# Side-chain changes in a minibinder against a Zooshikellaceae terminase

Target terminase, possibly a single domain: MLSLAMRQRQREAQEAKAEHMPFSPDNAFASLANAKKFCQLQLCSLRLDLAQISKLKNYPEKAEFKRTLIDKYQHYLDGYLASGLEHPNEILVYMVIWHFDTNQLFIAYKLAKMAIQQNQPMPETFKRRDVTTFACDEVLRAMERKIEHSDIIFNLVLEDLQNGTWDVIPEIKARYFKIAGTRAEENNQLDDALLYFEKAHNTWEKIGVKTKLEKLRNKLTK

Starting minibinder, 88 residues: MKRKLTLSETFDEAIRLIAEEIRENGLEKEDKEELLRRVYEKYADFLADRLVGLNDDDSPESKKKIVDSIFDSVGSSWNLVWILAQRQ

Folding the sequences together gives this model.
């Protein structure tokens, strides 16, 4: 019977042997080492595609090209997500970005949740942002543009902010609560509006809802 | 007492129900529209009944509209649904 130390050494030897196997598409996700090598090949292609995006002159052409890039990387992303392996993966993050850019909000949101759970960094060109902040901003932008389903995605993000699975600076969190309060008030749901405006104020006093709170409290006590 | 679902739980339950249908029937990807229609017909009213209304709008019409939007969005994101279905 093998000791614990001998069993541990046997596992380490098997993992080292797998890492030395020649890479092929058939074993791309057989180990973390293979997955990282396969990701590096995708990143080479990504760099060329990003350069091509920068050469396009207008947003409709960029959006259409990004839709083709979503299709191009979809099979790779499907494999990565199905593998259960986790490593820094710029393809996953760009797929989040491109789905927001092309107004595919449910997919963008679900991929963002996965990227956030994996602690994926934003690409270097997006300095001073994390995936959570980026996603929150894109959802608000989509709301302003009245993109289809943006109100539903807003509510999903609001749930994530309230239960703490998404963590952002108070300014952004308070803005979500202020918007929720405004929407509740527009629907004549004044108790909910008061609750959300209180949350906004308690999260960040400078959000500027103090007068609104006073008016609603007075209205509800009459 | 009815067990209520948040929006997130309702979305995840829709995906889970689609995964069950795939496992039971073994549908090909090109049959995705028929699969989604069957799951919708079986479960959309049930999901809408259990969904906690948004912005305190618990009307059956509002909740059904939300469920309709979930299924429409899932239909447009089949590859992600397929991956989530495989992971259970």
């Amino acid at each position: 019977m093998l000791s614990l130390a001998m069993r541990q050494r046997q596992r380490e030897a098997q993992e080292a042997k797998a890492e030395h196997m020649p890479f092929s598409p058939d074993n791309a996700f057989a180990s973390l080492a293979n997955a990282k090598k396969f990701c590096q090949l995708q990143l080479c292609s990504l760099r060329l595609d990003l350069a091509q995006i920068s050469k396009l002159k207008n947003y409709p052409e960029k959006a259409e090209f990004k839709r083709t890039l979503i299709d191009k990387y979809q099979h790779y992303l499907d494999g990565y997500l199905a593998s259960g392996l986790e490593h820094p993966n710029e393809i996953l993050v760009y797929m989040v970005i491109w789905h927001f850019d092309t107004n595919q909000l449910f997919i963008a949101y679900k991929l963002a949740k996965m990227a956030i759970q994996q602690n994926q960094p934003m690409p270097e060109t997006f300095k001073r942002r994390d995936v959570t902040t980026f996603a929150c901003d894109e959802v608000l932008r989509a709301m302003e543009r009245k993109i289809e389903h943006s109100d539903i995605i807003f509510n999903l993000v609001l749930e994530d902010l309230q239960n703490g699975t998404w963590d952002v600076i108070p300014e952004i969190k308070a803005r979500y609560f202020k918007i929720a309060g405004t929407r509740a008030e527009e629907n004549n749901q004044l108790d909910d509006a008061l609750l959300y405006f209180e949350k906004a104020h308690n999260t960040w006093e400078k959000i500027g809802v103090k007068t609104k709170l006073e008016k609603l409290r007075n209205k509800l006590t009459k | 007492m009815k067990r209520k679902l948040t929006l997130s739980e309702t979305f995840d339950e829709a995906i889970r129900l689609i995964a069950e249908e795939i496992r039971e029937n073994g549908l090909e990807k090109e049959d995705k529209e028929e699969l989604l229609r069957r799951v919708y017909e079986k479960y959309a009213d049930f999901l809408a009944d259990r969904l906690v209304g948004l912005n305190d709008d618990d009307s059956p019409e509002s909740k059904k509209k939300i469920v309709d939007s979930i299924f429409d969005s899932v239909g447009s994101s089949w590859n992600l649904v397929w991956i989530l279905a495989q992971r259970q």

The site on the terminase was mostly helical. Its hydrophobic residues Phe106, Ile107, Ile152 and Leu156 were accompanied by several acids: Asp78, Glu148, Glu159 and Asp192. The binder approached with helix 1, helix 3 and a loop, and its Asp12 formed a salt bridge with target Lys110.

All structures and outcomes here were computed, not measured, and real binding may differ. Each mutant was made from the best design so far, the incumbent, and compared with it.

## I66Q

I66Q was predicted to weaken binding. Ile66, in binder helix 3, only grazed target Ile152, and the mutant could not be placed reliably. So marginal a contact did not explain the result.

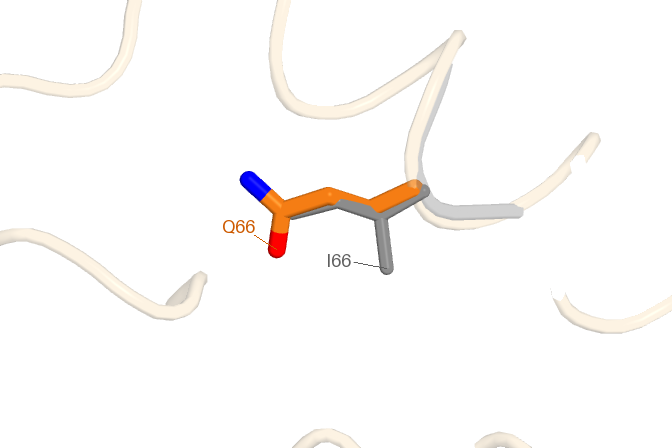
I66Q laid onto the earlier pose, with the old side chain gray and the new one orange; target residues, blue in other close-ups, were too distant to draw. Throughout, dashed lines are the polar contacts of just the one model drawn; some don't hold up in repeat predictions, and the text doesn't count them.

## L7F

L7F was predicted to be strongly deleterious. In binder helix 1, Leu7 had rested against target Ile152, Asn155 and Leu156, with a backbone hydrogen bond to Glu159. No dependable pose emerged with phenylalanine, whose rigid ring may have fitted poorly despite being hydrophobic.

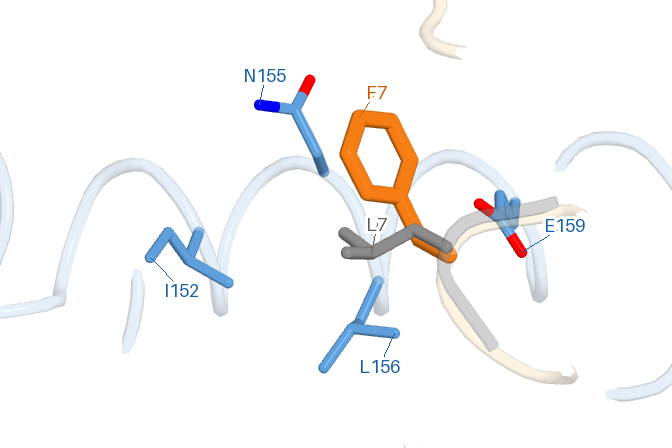
L7F laid onto the earlier pose, beside target Ile152, Asn155, Leu156 and Glu159.

## L7Q

Predicted binding also fell sharply with L7Q, and the binder's placement became uncertain. Glutamine is close to leucine in size, but its polar amide was probably a poor partner for target Ile152 and Leu156.

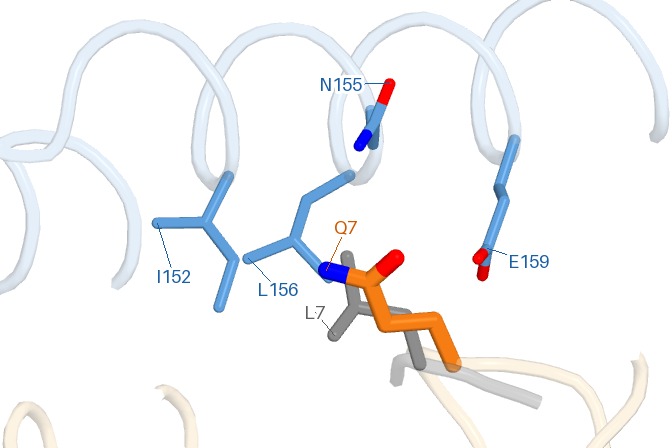
L7Q with target Ile152, Asn155, Leu156 and Glu159.

## L7A

L7A was predicted to weaken binding greatly and gave no trustworthy complex. Alanine is nonpolar and suits a helix, but its methyl group presumably could not cover the target surface that leucine had.

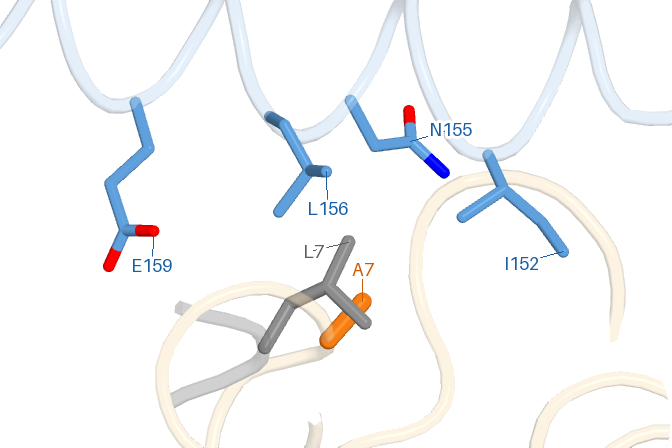
L7A near target Ile152, Asn155, Leu156 and Glu159.

## I83R

I83R, in binder helix 3, was predicted to be highly deleterious. Ile83 had lain against target Asp78 and Leu81. Arginine could in principle pair with the aspartate, but no reliable pose appeared, suggesting that compact nonpolar packing mattered more.

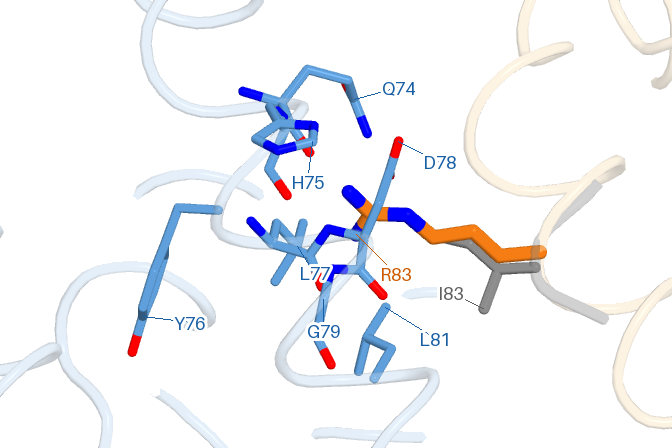
I83R laid onto the earlier pose, with target residues including Gln74, Asp78 and Leu81.

## S76K

S76K was predicted to strengthen binding greatly. Ser76, in binder helix 3, had only brushed target Ile107, whereas lysine reached target Glu148 and formed a salt bridge. Binder Ile83 also gained contact with target Ala82. The positive charge plausibly helped both by pairing with Glu148 and by offsetting that residue's repulsion of binder Asp72. This mutant became the incumbent.

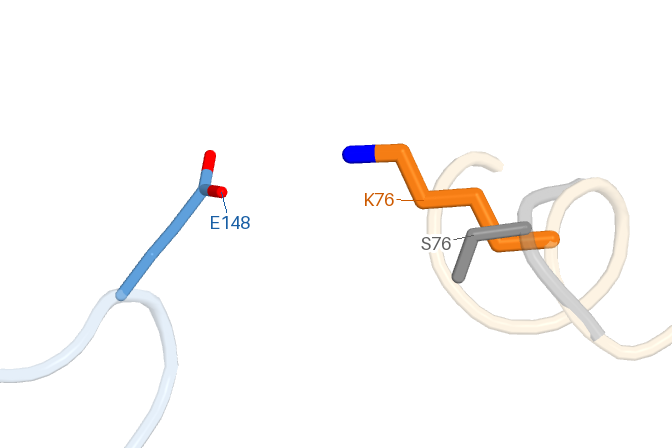
S76K with target Glu148.

## L7S

For L7S, the prediction was much weaker binding. The incumbent's Leu7 sat against target Ile152 and Leu156, packing that a small, polar serine was unlikely to replace. The mutant had no well-defined pose.

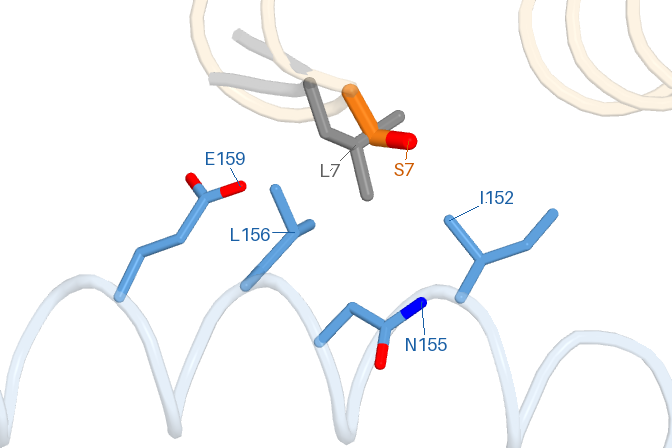
L7S beside target Ile152, Asn155, Leu156 and Glu159.

## S77T

S77T was predicted to be strongly deleterious. Ser77, in binder helix 3, had touched target Phe106 and Ile107, while threonine kept only Ile107. The added methyl group may have crowded a spot where the helix ran close to the target.

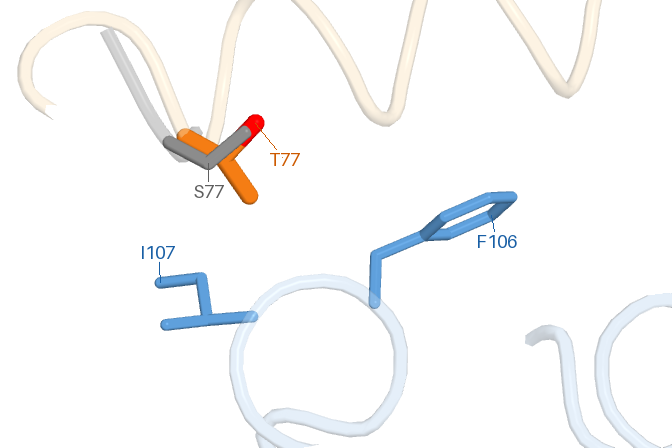
S77T with target Phe106 and Ile107.

## N79H

N79H was predicted to weaken binding. Asn79, in binder helix 3, lay against target Asp78 in the incumbent; histidine instead contacted and hydrogen bonded to target Gln74. Binder Phe11, Asp72 and Leu80 also gained packing, so the contacts did not readily explain the decline, though leaving Asp78 may have contributed.

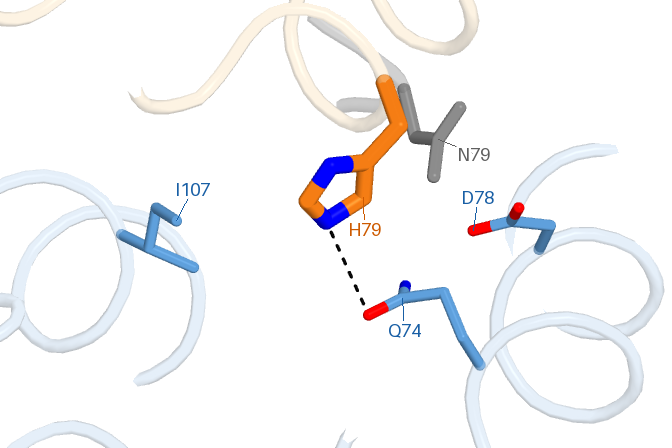
N79H among target Gln74, Asp78 and Ile107.

## L7K

A large loss of binding was predicted for L7K, with no reliable placement. Although target Glu159 was nearby, lysine probably brought a charge onto the nonpolar surface of Ile152 and Leu156, where shedding water would be costly.

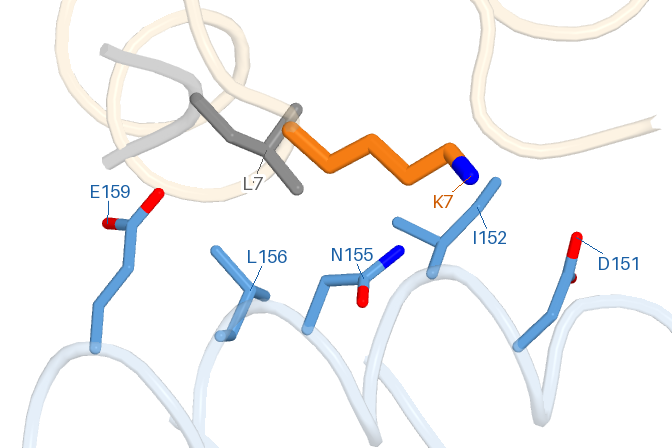
L7K with target Asp151, Ile152, Asn155, Leu156 and Glu159.

## I83G

I83G was predicted to be very deleterious and left the pose unresolved. It removed the side chain that had met target Asp78, Leu81 and Ala82. Glycine's flexibility may also have loosened binder helix 3.

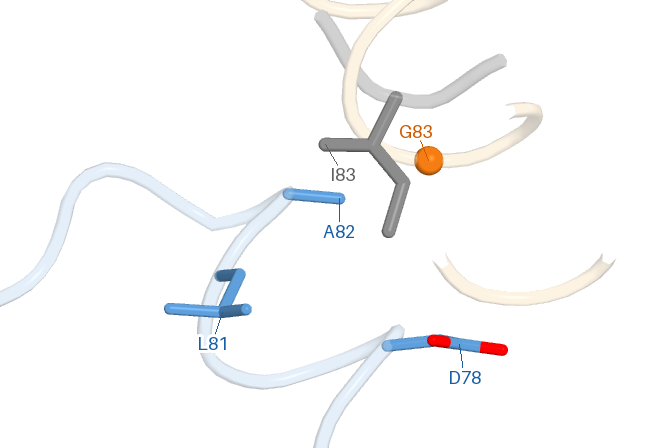
I83G near target Asp78, Leu81 and Ala82.

## N79Y

N79Y was predicted to weaken binding severely. No convincing complex formed with tyrosine in place of the asparagine beside target Asp78. Together with the milder histidine result, this suggested that rings fitted poorly here, the larger one more so.

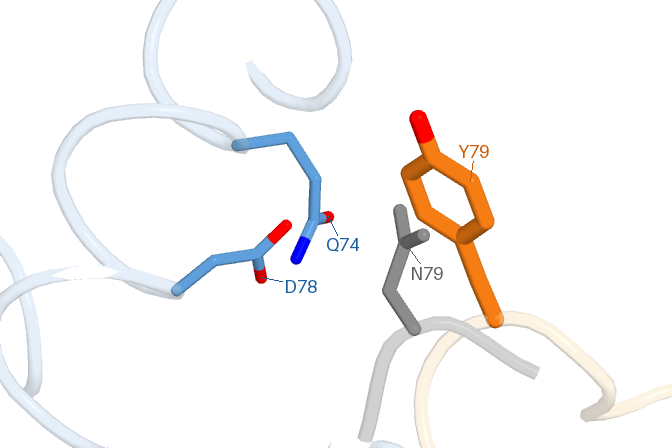
N79Y with target Gln74 and Asp78.

## S77I

The predicted effect of S77I was strongly deleterious, and the binder could not be positioned with confidence. Target Phe106 and Ile107 offered hydrophobic partners, but isoleucine, like threonine, branches next to the backbone and probably needed more room than serine.

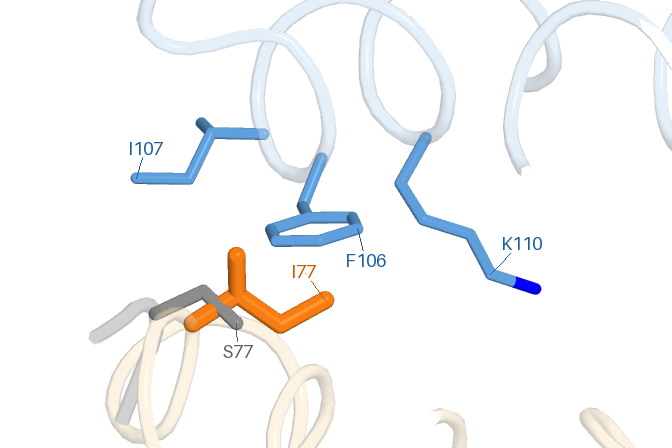
S77I beside target Phe106, Ile107 and Lys110.

## D56G

D56G was predicted to be highly beneficial. Asp56, in the binder's loop, had touched target Gln189 while holding its negative charge near target Asp192. Glycine only skimmed both, so relief of repulsion was a likely cause, perhaps aided by a freer backbone.

Binder Phe11, Asn55 and Asp72 gained packing against target Ile152, Arg183 and His149, respectively, while binder Ile83 lost target Ala82. The change was carried forward with S76K.

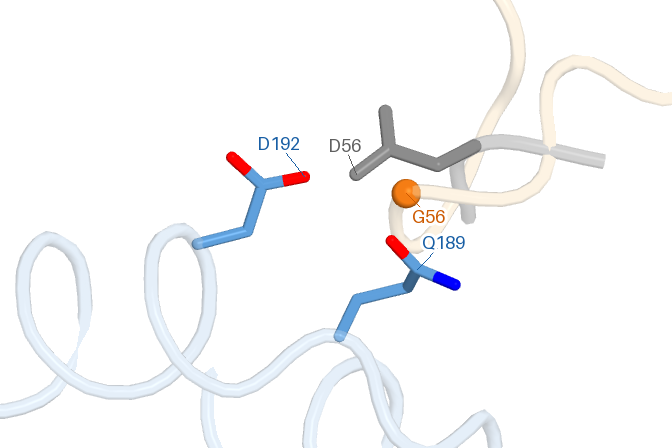
D56G with target Gln189 and Asp192.

## D72E

D72E was predicted to weaken binding greatly. Asp72, in binder helix 3, had rested on target His149 and hydrogen bonded to it. Glutamate lost both interactions yet stayed near the like-charged target Glu148, apparently keeping the acid's cost without its benefit. Binder Phe11 and Asn55 also lost their packing against target Ile152 and Arg183.

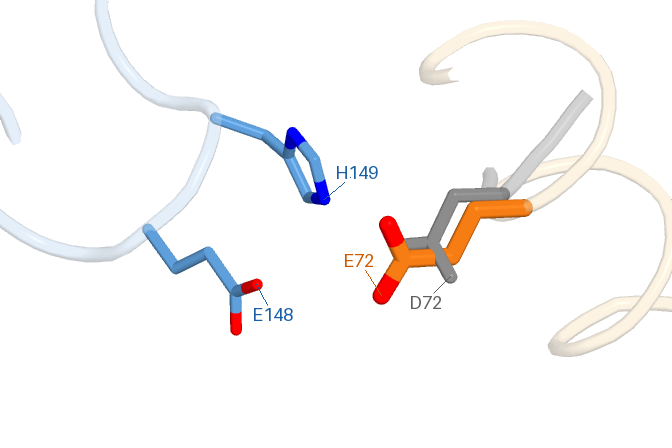
D72E beside target Glu148 and His149.

## S73I

S73I was predicted to strengthen binding. Ser73, in binder helix 3, had met only target Phe106; isoleucine kept that contact and extended to His149 and Ile152. Binder Ser69 also settled against target Ile152. The larger nonpolar side chain probably filled space that serine had left open, and the change was kept.

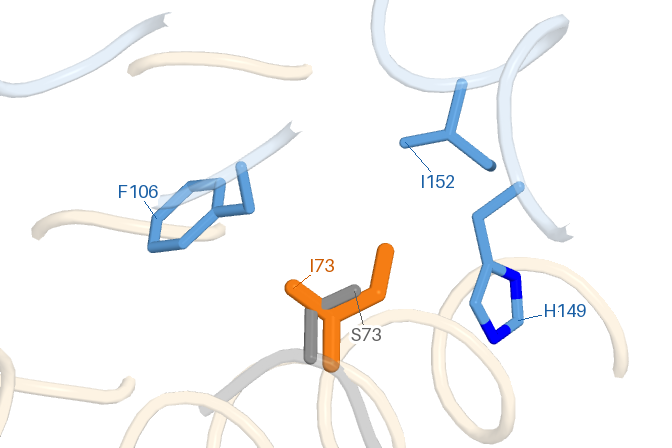
S73I with target Phe106, His149 and Ile152.

## D56G/S73I/K76 in the final design

The best design overall, D56G/S73I/S76K, had a confidently modelled interface and was predicted to bind far more strongly than the start.

Final sequence: MKRKLTLSETFDEAIRLIAEEIRENGLEKEDKEELLRRVYEKYADFLADRLVGLNGDDSPESKKKIVDSIFDIVGKSWNLVWILAQRQ

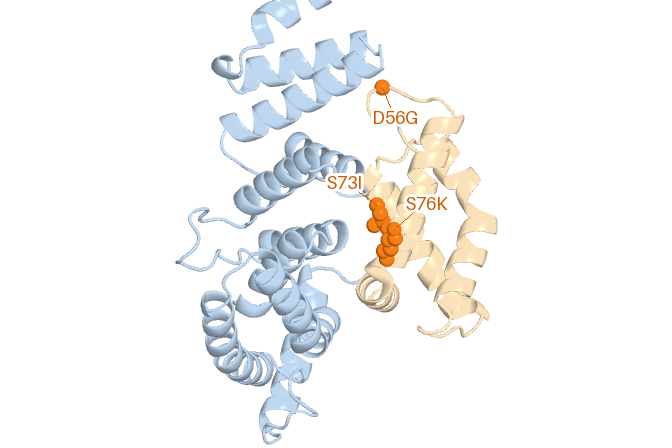
The final complex, with the target pale blue, the binder pale orange and the D56G/S73I/S76K changes as orange spheres.

## What the target wants from a binder

The predictions favored aliphatic side chains of fitting size: binder Leu7 against target Ile152 and Leu156, Ile73 against target Phe106, His149 and Ile152, and Ile83 beside target Asp78. Isoleucine was also preferred to glutamine at binder position 66. Binder Phe11 and Leu80 added packing, and Asp12 paired with target Lys110, though none of these was varied.

Near the target's acids, the predictions favored lysine at binder position 76, facing Glu148, and glycine over aspartate at 56, where the final backbone hydrogen bonded to Asp192. Short polar residues were preferred at binder Asp72, Ser77 and Asn79, the last ending with a hydrogen bond to target Asp78.

The predictions argued against aromatic, polar, charged or tiny replacements for binder Leu7, arginine or glycine at 83, branching at 77, rings at 79 and a longer acid at 72. Local room seemed as important as chemistry: replacing serine with isoleucine was predicted to be beneficial at 73 and strongly deleterious one helical turn away, at 77.